# Substitutions in a minibinder against a Kingella gp18 domain protein

The target was the cyanophage baseplate Pam3 plug gp18 domain-containing protein from Kingella.

Target sequence, possibly a single domain of the protein: MLALTLADANDFVIEAELDGAEYALHFAWNDENSYWALGLENADGVMQFEGLRICPNVDILAGLRYLDVPQGVLFCDGEPDRMAFVDERAQMIYAGADDVFV

Starting minibinder, 91 residues: MDRDLRIRFFYDPDLGRLLVEIELRSPTDITITITLRDAKGKSQRQRIRIRDPDKDDDDDPNLRIKARRGDSVEVEVENDDFFLREPYAVA

In silico complex, binder last:
């Protein structure tokens, strides 16, 4: 299980290894509508989706597995307002095939 | 009177939190590489690219890394102009 290390910035990209493959996760704060927008590049640098609103406590990748995305569960634990990740009130978590769900 | 380019670590054992303060001489795009190795030798690596510095906010970037006693962390900060690497061992 991997907890993503997020930056205190309005726009950043996290490159992380998920289930042995490298992905790039794009985080962009939408200030007008007050949400984090998520995008994902596969290992070849090809954007698989973008502009997806991060909602708490859902399997973010559900319904997207027809794309080249990781096959585990990516979710946000807690309400993802602008400062929630920095304040540790929320965190982005990836659970792969070998992880224990708790 | 410019600030030095440096990485500083502050560990809070009650929260299991390693605060990483990255002091830049001026706002700029950077790439941050984090390598965390736990006490069992399992390592994880994350890379963060910051490309939208907030010109209205001159604060240096901060990271909050979950870490436990026995972990080792290495933080690298770089762009075209500089490279800085600092290890930290969580005691």

All structures and outcomes here were computed, so they describe predicted interface quality and rest on no experiment.

1. The first variant took the starting design as its template and made I48K and R49K in binder strand 4, with N62I and R64N in strand 5. It was predicted to be deleterious. Binder Ile48 had rested against target Thr5, Phe12 and Ile14, while Arg49 had formed a salt bridge with target Glu15. The variant could not be placed reliably on the target. A charged lysine in that largely nonpolar patch was a plausible cause, although any of the substitutions could have contributed.

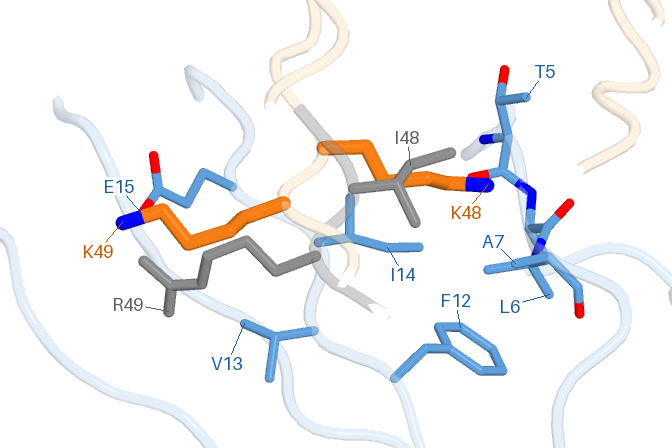
Binder substitutions I48K and R49K, with old side chains in gray, new ones in orange and target residues, including Thr5, Phe12, Ile14 and Glu15, in blue. Each close-up shows one of several predicted models, with close polar atoms joined by dashes; the discussion ignores those that don't recur across predictions.

2. Q46R, alone in strand 4, was predicted to be deleterious. Binder Gln46 had lain against target Leu4 and Thr5, hydrogen bonding to both the backbone and the side chain of that threonine. With arginine, no dependable binding geometry emerged. A glutamine amide both donates and accepts hydrogen bonds, and the longer, charged arginine probably could not reproduce its fit.

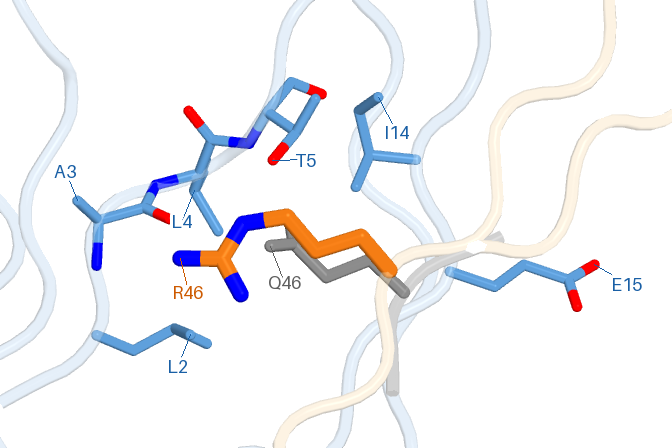
Q46R laid onto the earlier design's pose, beside target Ala3, Leu4 and Thr5.

3. Lysine at the same position, Q46K, was predicted to be deleterious too. The binder's placement became uncertain, leaving no new contacts to inspect. Lysine is slimmer than arginine, so the loss of the neutral amide beside target Thr5 seemed a better explanation than bulk alone.

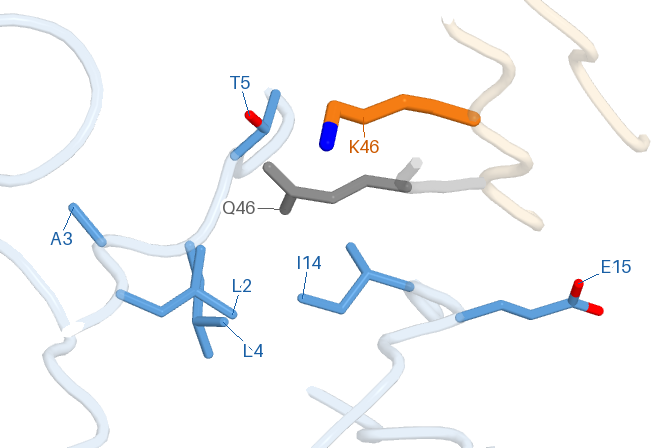
Q46K with target Leu2 through Thr5, Ile14 and Glu15.

4. The pairing of I48H in strand 4 with R64I in strand 5 was predicted to be deleterious. It put a polar ring where binder Ile48 had met target Phe12 and Ile14, and removed the arginine that hydrogen bonded to the backbone of target Val86. The modelled complex was unreliable, and the two effects could not be separated.

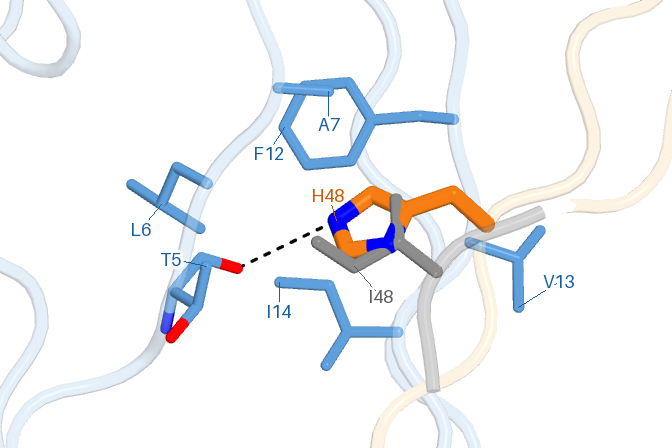
I48H among target Thr5, Ala7, Phe12 and Ile14.

5. R17L in strand 2 and L63I in strand 5 were together predicted to be neutral, and the template stayed unchanged. Binder Arg17 had leaned on target Glu88, and binder Leu63 on target Thr5. Isoleucine preserved the size and hydrophobic character of leucine, but the variant had no well-defined docking, so contacts did not explain why it held level.

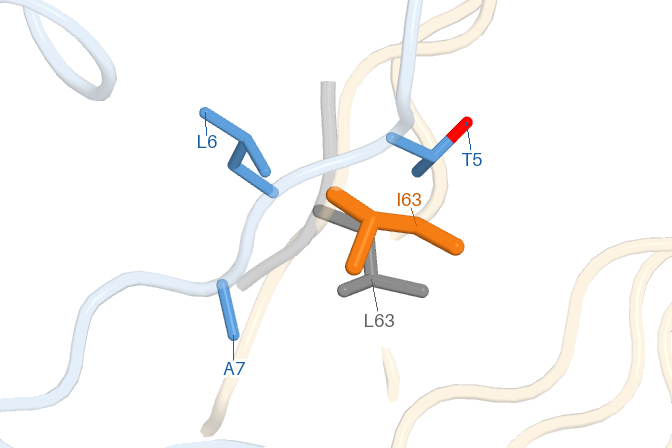
L63I next to target Thr5, Leu6 and Ala7.

6. The single substitution R64A in strand 5 was predicted to be beneficial, and this variant became the template. Alanine gave up the arginine's contact with target Glu88 and its hydrogen bond to the Val86 backbone, but still sat against Val86. Nearby, binder Asn62 gained a backbone-to-backbone hydrogen bond with target Asp8, and binder Leu63 gained contact with target Ala7. The small side chain may have let strand 5 settle more snugly, outweighing the lost hydrogen bond.

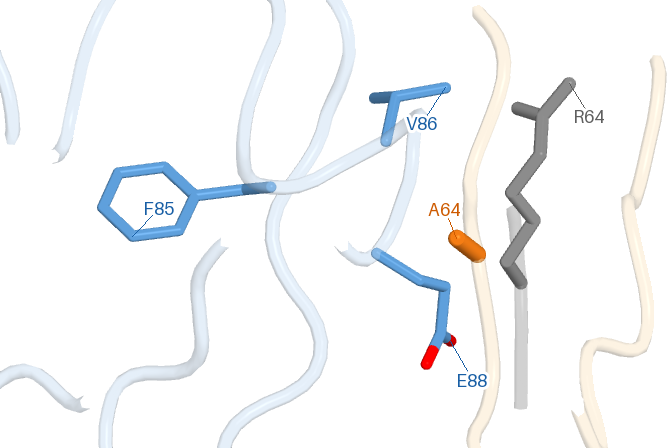
R64A facing target Phe85, Val86 and Glu88.

7. On the Ala64 template, Q44W and R47N in strand 4 were combined with N62W and I65A in strand 5, a set predicted to be deleterious. Binder Gln44 had touched target Leu2, Arg47 had made a salt bridge with target Glu15, and Asn62 had paired with the backbone of target Asp8. Binder Ile65 had been marginal. No trustworthy complex was obtained, perhaps because the salt bridge was removed or the tryptophans crowded the interface.

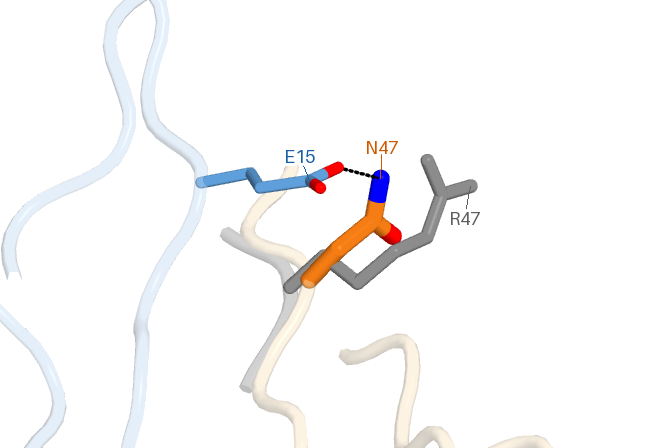
R47N opposite target Glu15.

8. Q44M, R47E and I50S in strand 4, with N62H in strand 5, were predicted to be strongly deleterious. Glutamate reversed the charge facing target Glu15, and serine removed the hydrophobic side chain that had met target Ala7. Charge repulsion was a reasonable suspect, but with no settled orientation, and with the residues facing target Leu2 and Asp8 also changed, it could not be singled out.

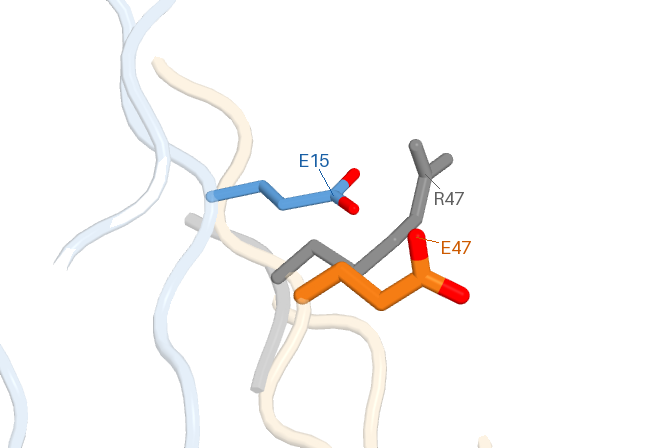
R47E alongside target Glu15.

9. A variant carrying R47H in strand 4, K55R in a loop, and L63K and I65L in strand 5 was predicted to be strongly deleterious. Histidine, shorter and mostly uncharged, was unlikely to keep the salt bridge to target Glu15, and lysine brought a charge where binder Leu63 had met target Ala7. The other changes were conservative, including that of binder Lys55, which had touched target Asn10. The structure was too uncertain to apportion blame.

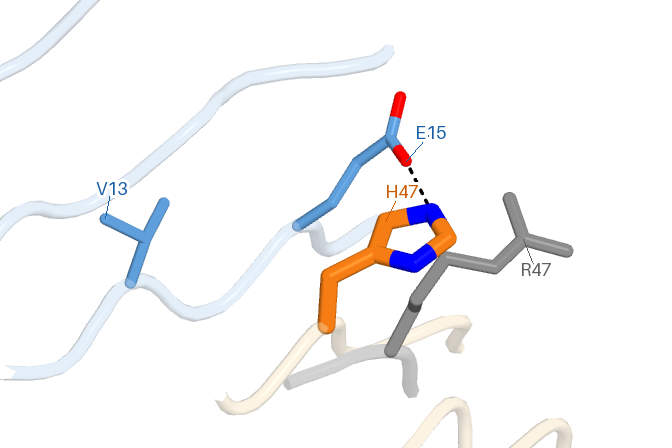
R47H with target Val13 and Glu15.

10. The loop substitution D56N was predicted to be neutral and was not adopted at this step. Binder Asp56 had made no lasting contact, whereas asparagine lay against target Ala9 and Asn10 and hydrogen bonded to the backbone of target Asn10 and Asp11. Removing a negative charge may have eased the approach to this acidic stretch, yet the added contacts brought no overall gain.

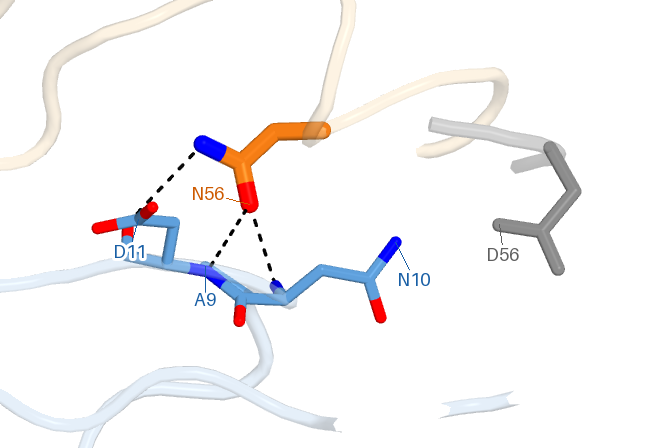
D56N near target Ala9, Asn10 and Asp11, with the old binder laid onto the new pose.

11. R49W, in strand 4, was predicted to be deleterious. Binder Arg49 had paired its backbone with target Val13, while its side chain lay along that valine and formed a salt bridge with target Glu15. The tryptophan variant found no convincing placement. Its ring offered nonpolar surface but no charge, which suggested that this position needed arginine's charge, its flexible reach, or both.

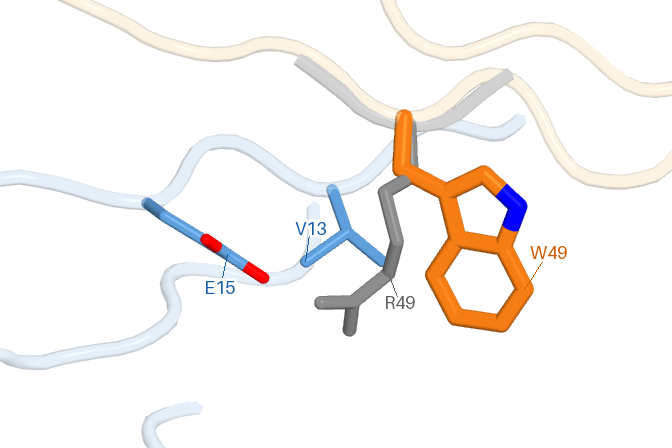
R49W beside target Val13 and Glu15.

12. Tyrosine in strand 4, Q46Y, was predicted to be deleterious. In this template, binder Gln46 hydrogen bonded to the backbone of target Ala3 and Thr5 and to the Thr5 side chain, and it touched target Leu4. The variant's contacts could not be assigned. A hydroxyl on a large, rigid ring was probably a poor stand-in for the amide.

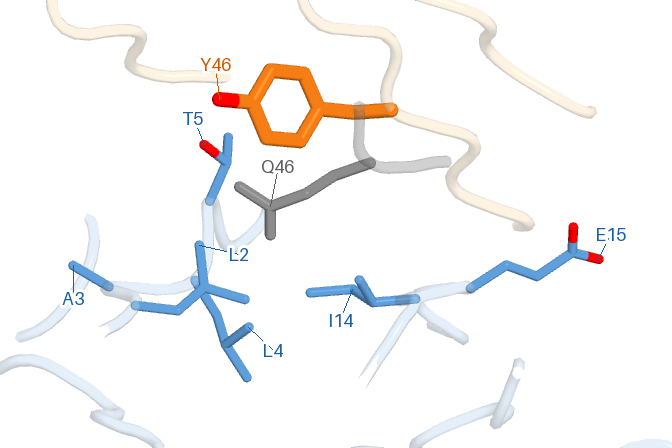
Q46Y near target Leu2, Ala3, Leu4 and Thr5.

13. Together, Q46H in strand 4 and A64Q in strand 5 were predicted to be strongly deleterious. The binder lost the amide that had engaged target Ala3 and Thr5, and regained a long side chain at the position facing target Val86. No reliable arrangement resulted. Earlier single substitutions made both changes suspect, though their shares were unknown.

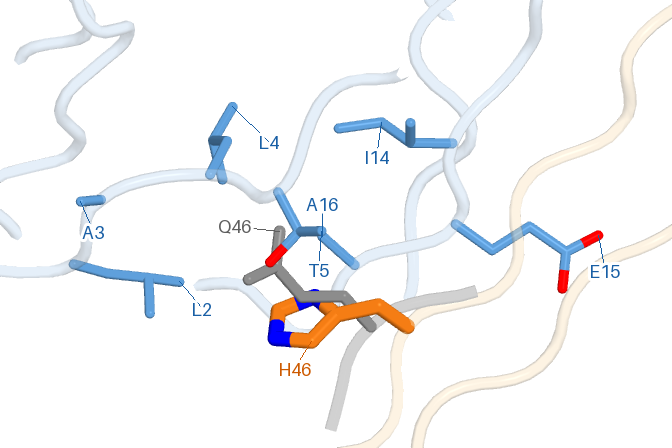
Q46H with target Leu2 through Thr5 and Ile14 through Ala16.

14. R17H in strand 2, R47H and I48T in strand 4, and A64L in strand 5 were jointly predicted to be strongly deleterious. The replaced side chains had met, respectively, target Glu88, Glu15, the patch around Phe12, and Val86. The binding mode was left unresolved. Weakening a charge pair and the adjacent hydrophobic contact at once may have undermined strand 4.

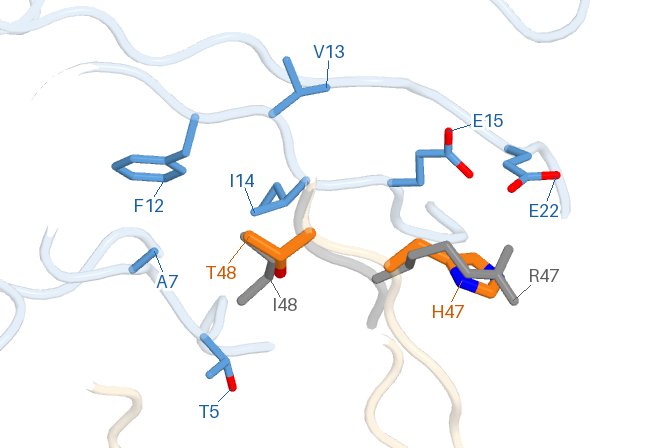
I48T and R47H with target Thr5, Phe12, Ile14 and Glu15.

15. D56N in the loop, now joined by P61I in strand 5, was predicted to be strongly beneficial, and both entered the template. Binder Asn56 made no persistent contact this time, and Ile61 only grazed target Ala7 and Asp8, much as proline had grazed Asp8. The neighbouring binder Asn62, however, gained hydrogen bonds and close contact with target Asp8, while binder Ile50 lost touch with target Ala7. Since D56N alone had been neutral, the gain pointed to P61I, by itself or in concert with Asn56. Proline restricts the backbone, and replacing it may have freed the strand to position Asn62 better.

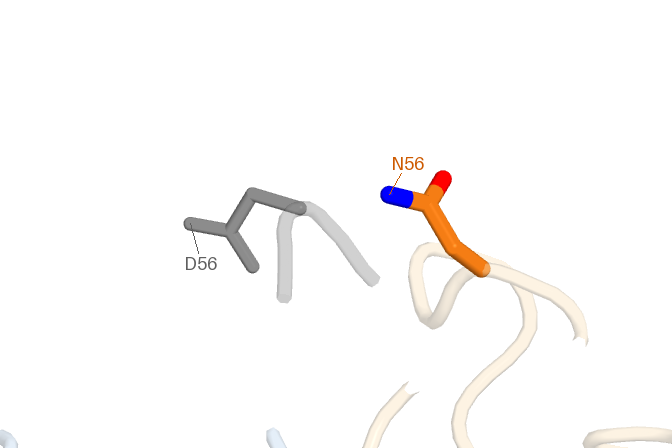
D56N with the old binder laid onto the new pose and no target residue near enough to draw.

16. The next variant, with R17E in strand 2, R47V and I50M in strand 4, and K55R in the loop, was predicted to be strongly deleterious. Binder Arg17 and Arg47 had faced target Glu88 and Glu15, binder Ile50 had by now been resting on target Ala9, and binder Lys55 had lacked a regular partner. No credible docking was found. Losing positive charge opposite the glutamates was a likely contributor, though it was not tested separately.

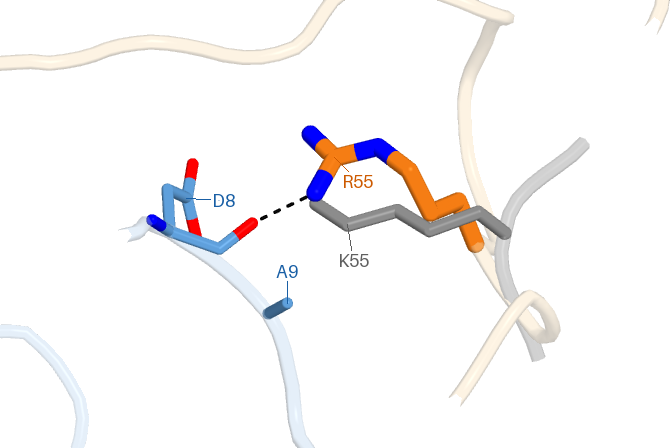
K55R with target Asp8 and Ala9.

17. D2N and K55S in loops, with D60R and K66A in strand 5, were predicted to be beneficial, and all were carried into the template. Binder positions 2 and 55 had no stable contact before or after. Position 60 still only brushed target Asp8, and position 66 went from skimming target Glu88 and Gln91 to skimming Ala3 and Gln91. Elsewhere, binder Asp52 gained backbone pairing with target Asn10 and Asp11, while binder Ile34 eased away from target Thr5. The benefit may have come indirectly from longer strand pairing, with no one substitution identifiable as its cause.

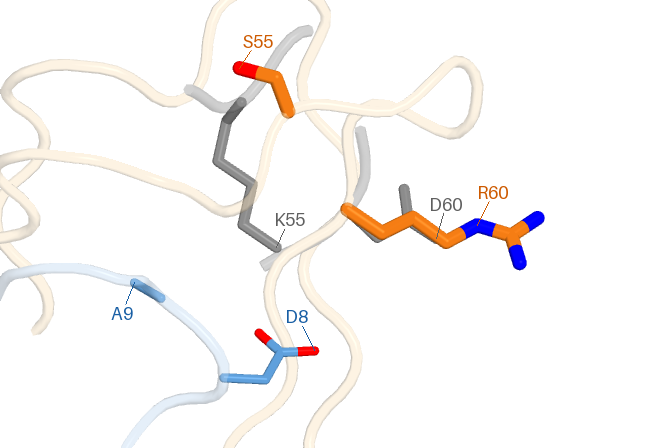
K55S and D60R near target Asp8 and Ala9.

18. I34A in strand 3 with Q46N in strand 4 was predicted to be deleterious. Alanine lost the faint contact of binder Ile34 with target Thr5. Binder Asn46 still touched Thr5, but lacked the glutamine's contact with target Leu4 and its hydrogen bonds to the backbone of target Ala3 and Thr5. The amide, one methylene shorter, apparently could not reach, although I34A may have added to the cost.

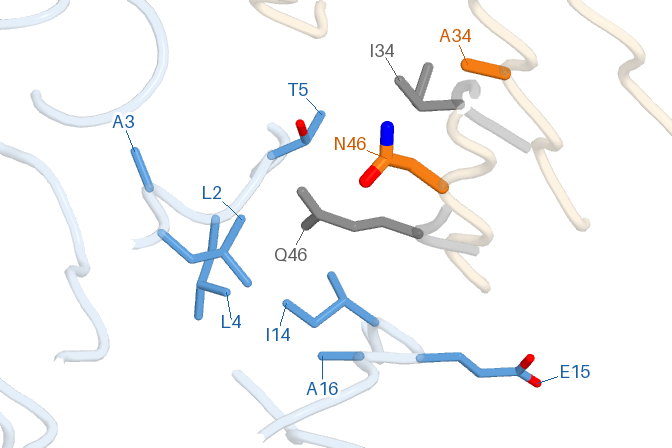
Q46N and I34A beside target Ala3, Leu4 and Thr5.

19. The loop substitution L15G was predicted to be beneficial and was kept. Both leucine and glycine made only glancing contact with target Glu88, but binder Asp12 and Leu19 now closed against that glutamate. Binder Ile34 recovered its contact with target Thr5, while binder Arg51 lost contact with target Val13. A smaller, more flexible residue may have allowed the neighbouring strands to approach.

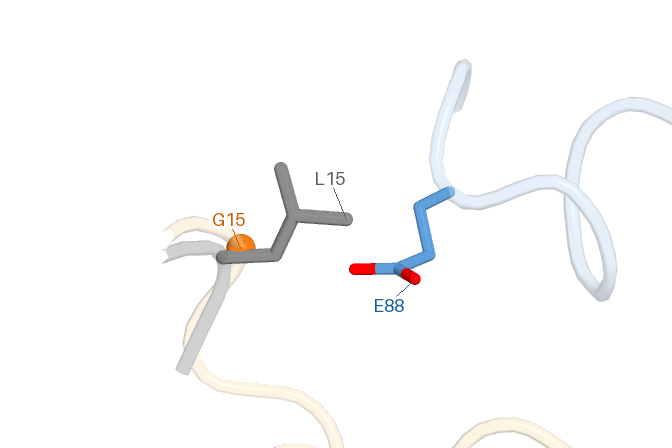
L15G next to target Glu88.

Variant 19 was the best design overall, with a confidently modelled interface predicted to be far better than that of the starting design. It carried D2N, L15G, K55S, D56N, D60R, P61I, R64A and K66A.

Final sequence: MNRDLRIRFFYDPDGGRLLVEIELRSPTDITITITLRDAKGKSQRQRIRIRDPDSNDDDRINLAIAARRGDSVEVEVENDDFFLREPYAVA

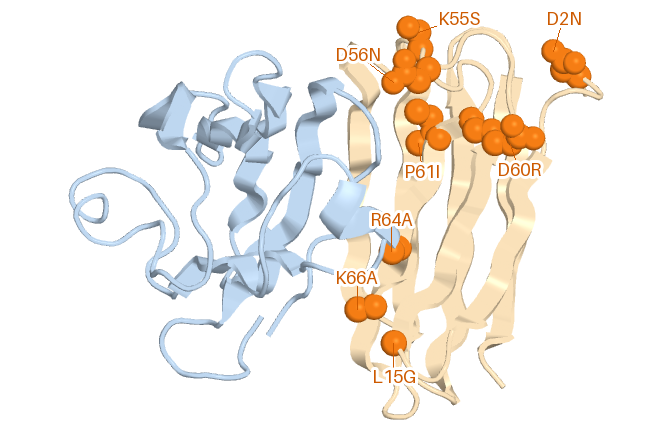
The whole final complex, with the target in pale blue, the binder in pale orange and side chains that differ from the start as orange spheres.

Against this target, the predictions favored a binder whose strand 4 paired with the backbone of target Asn10, Asp11, Val13 and Glu15, through binder Arg47, Arg49, Arg51 and Asp52. On that strand they favored glutamine at 46, with the reach to hydrogen bond to target Ala3 and Thr5, and arginine at 49, opposite target Glu15. Arginine at 47, also facing Glu15, and hydrophobic side chains at 48 and 50, against target Phe12 and Ala9, appeared useful too, although they were changed only in combinations.

On binder strand 5, the predictions favored Asn62 hydrogen bonded to target Asp8, an aliphatic residue at 63 against target Thr5 and Ala7, and a small alanine at 64 against target Val86. At the margins they preferred glycine at 15 and, alongside Asn56, isoleucine over proline at 61, both of which seemed to help neighbouring residues engage. They disfavored variants that replaced binder Gln46, removed positive charge opposite target Glu15, or put polar or charged side chains at binder positions 48, 50 and 63.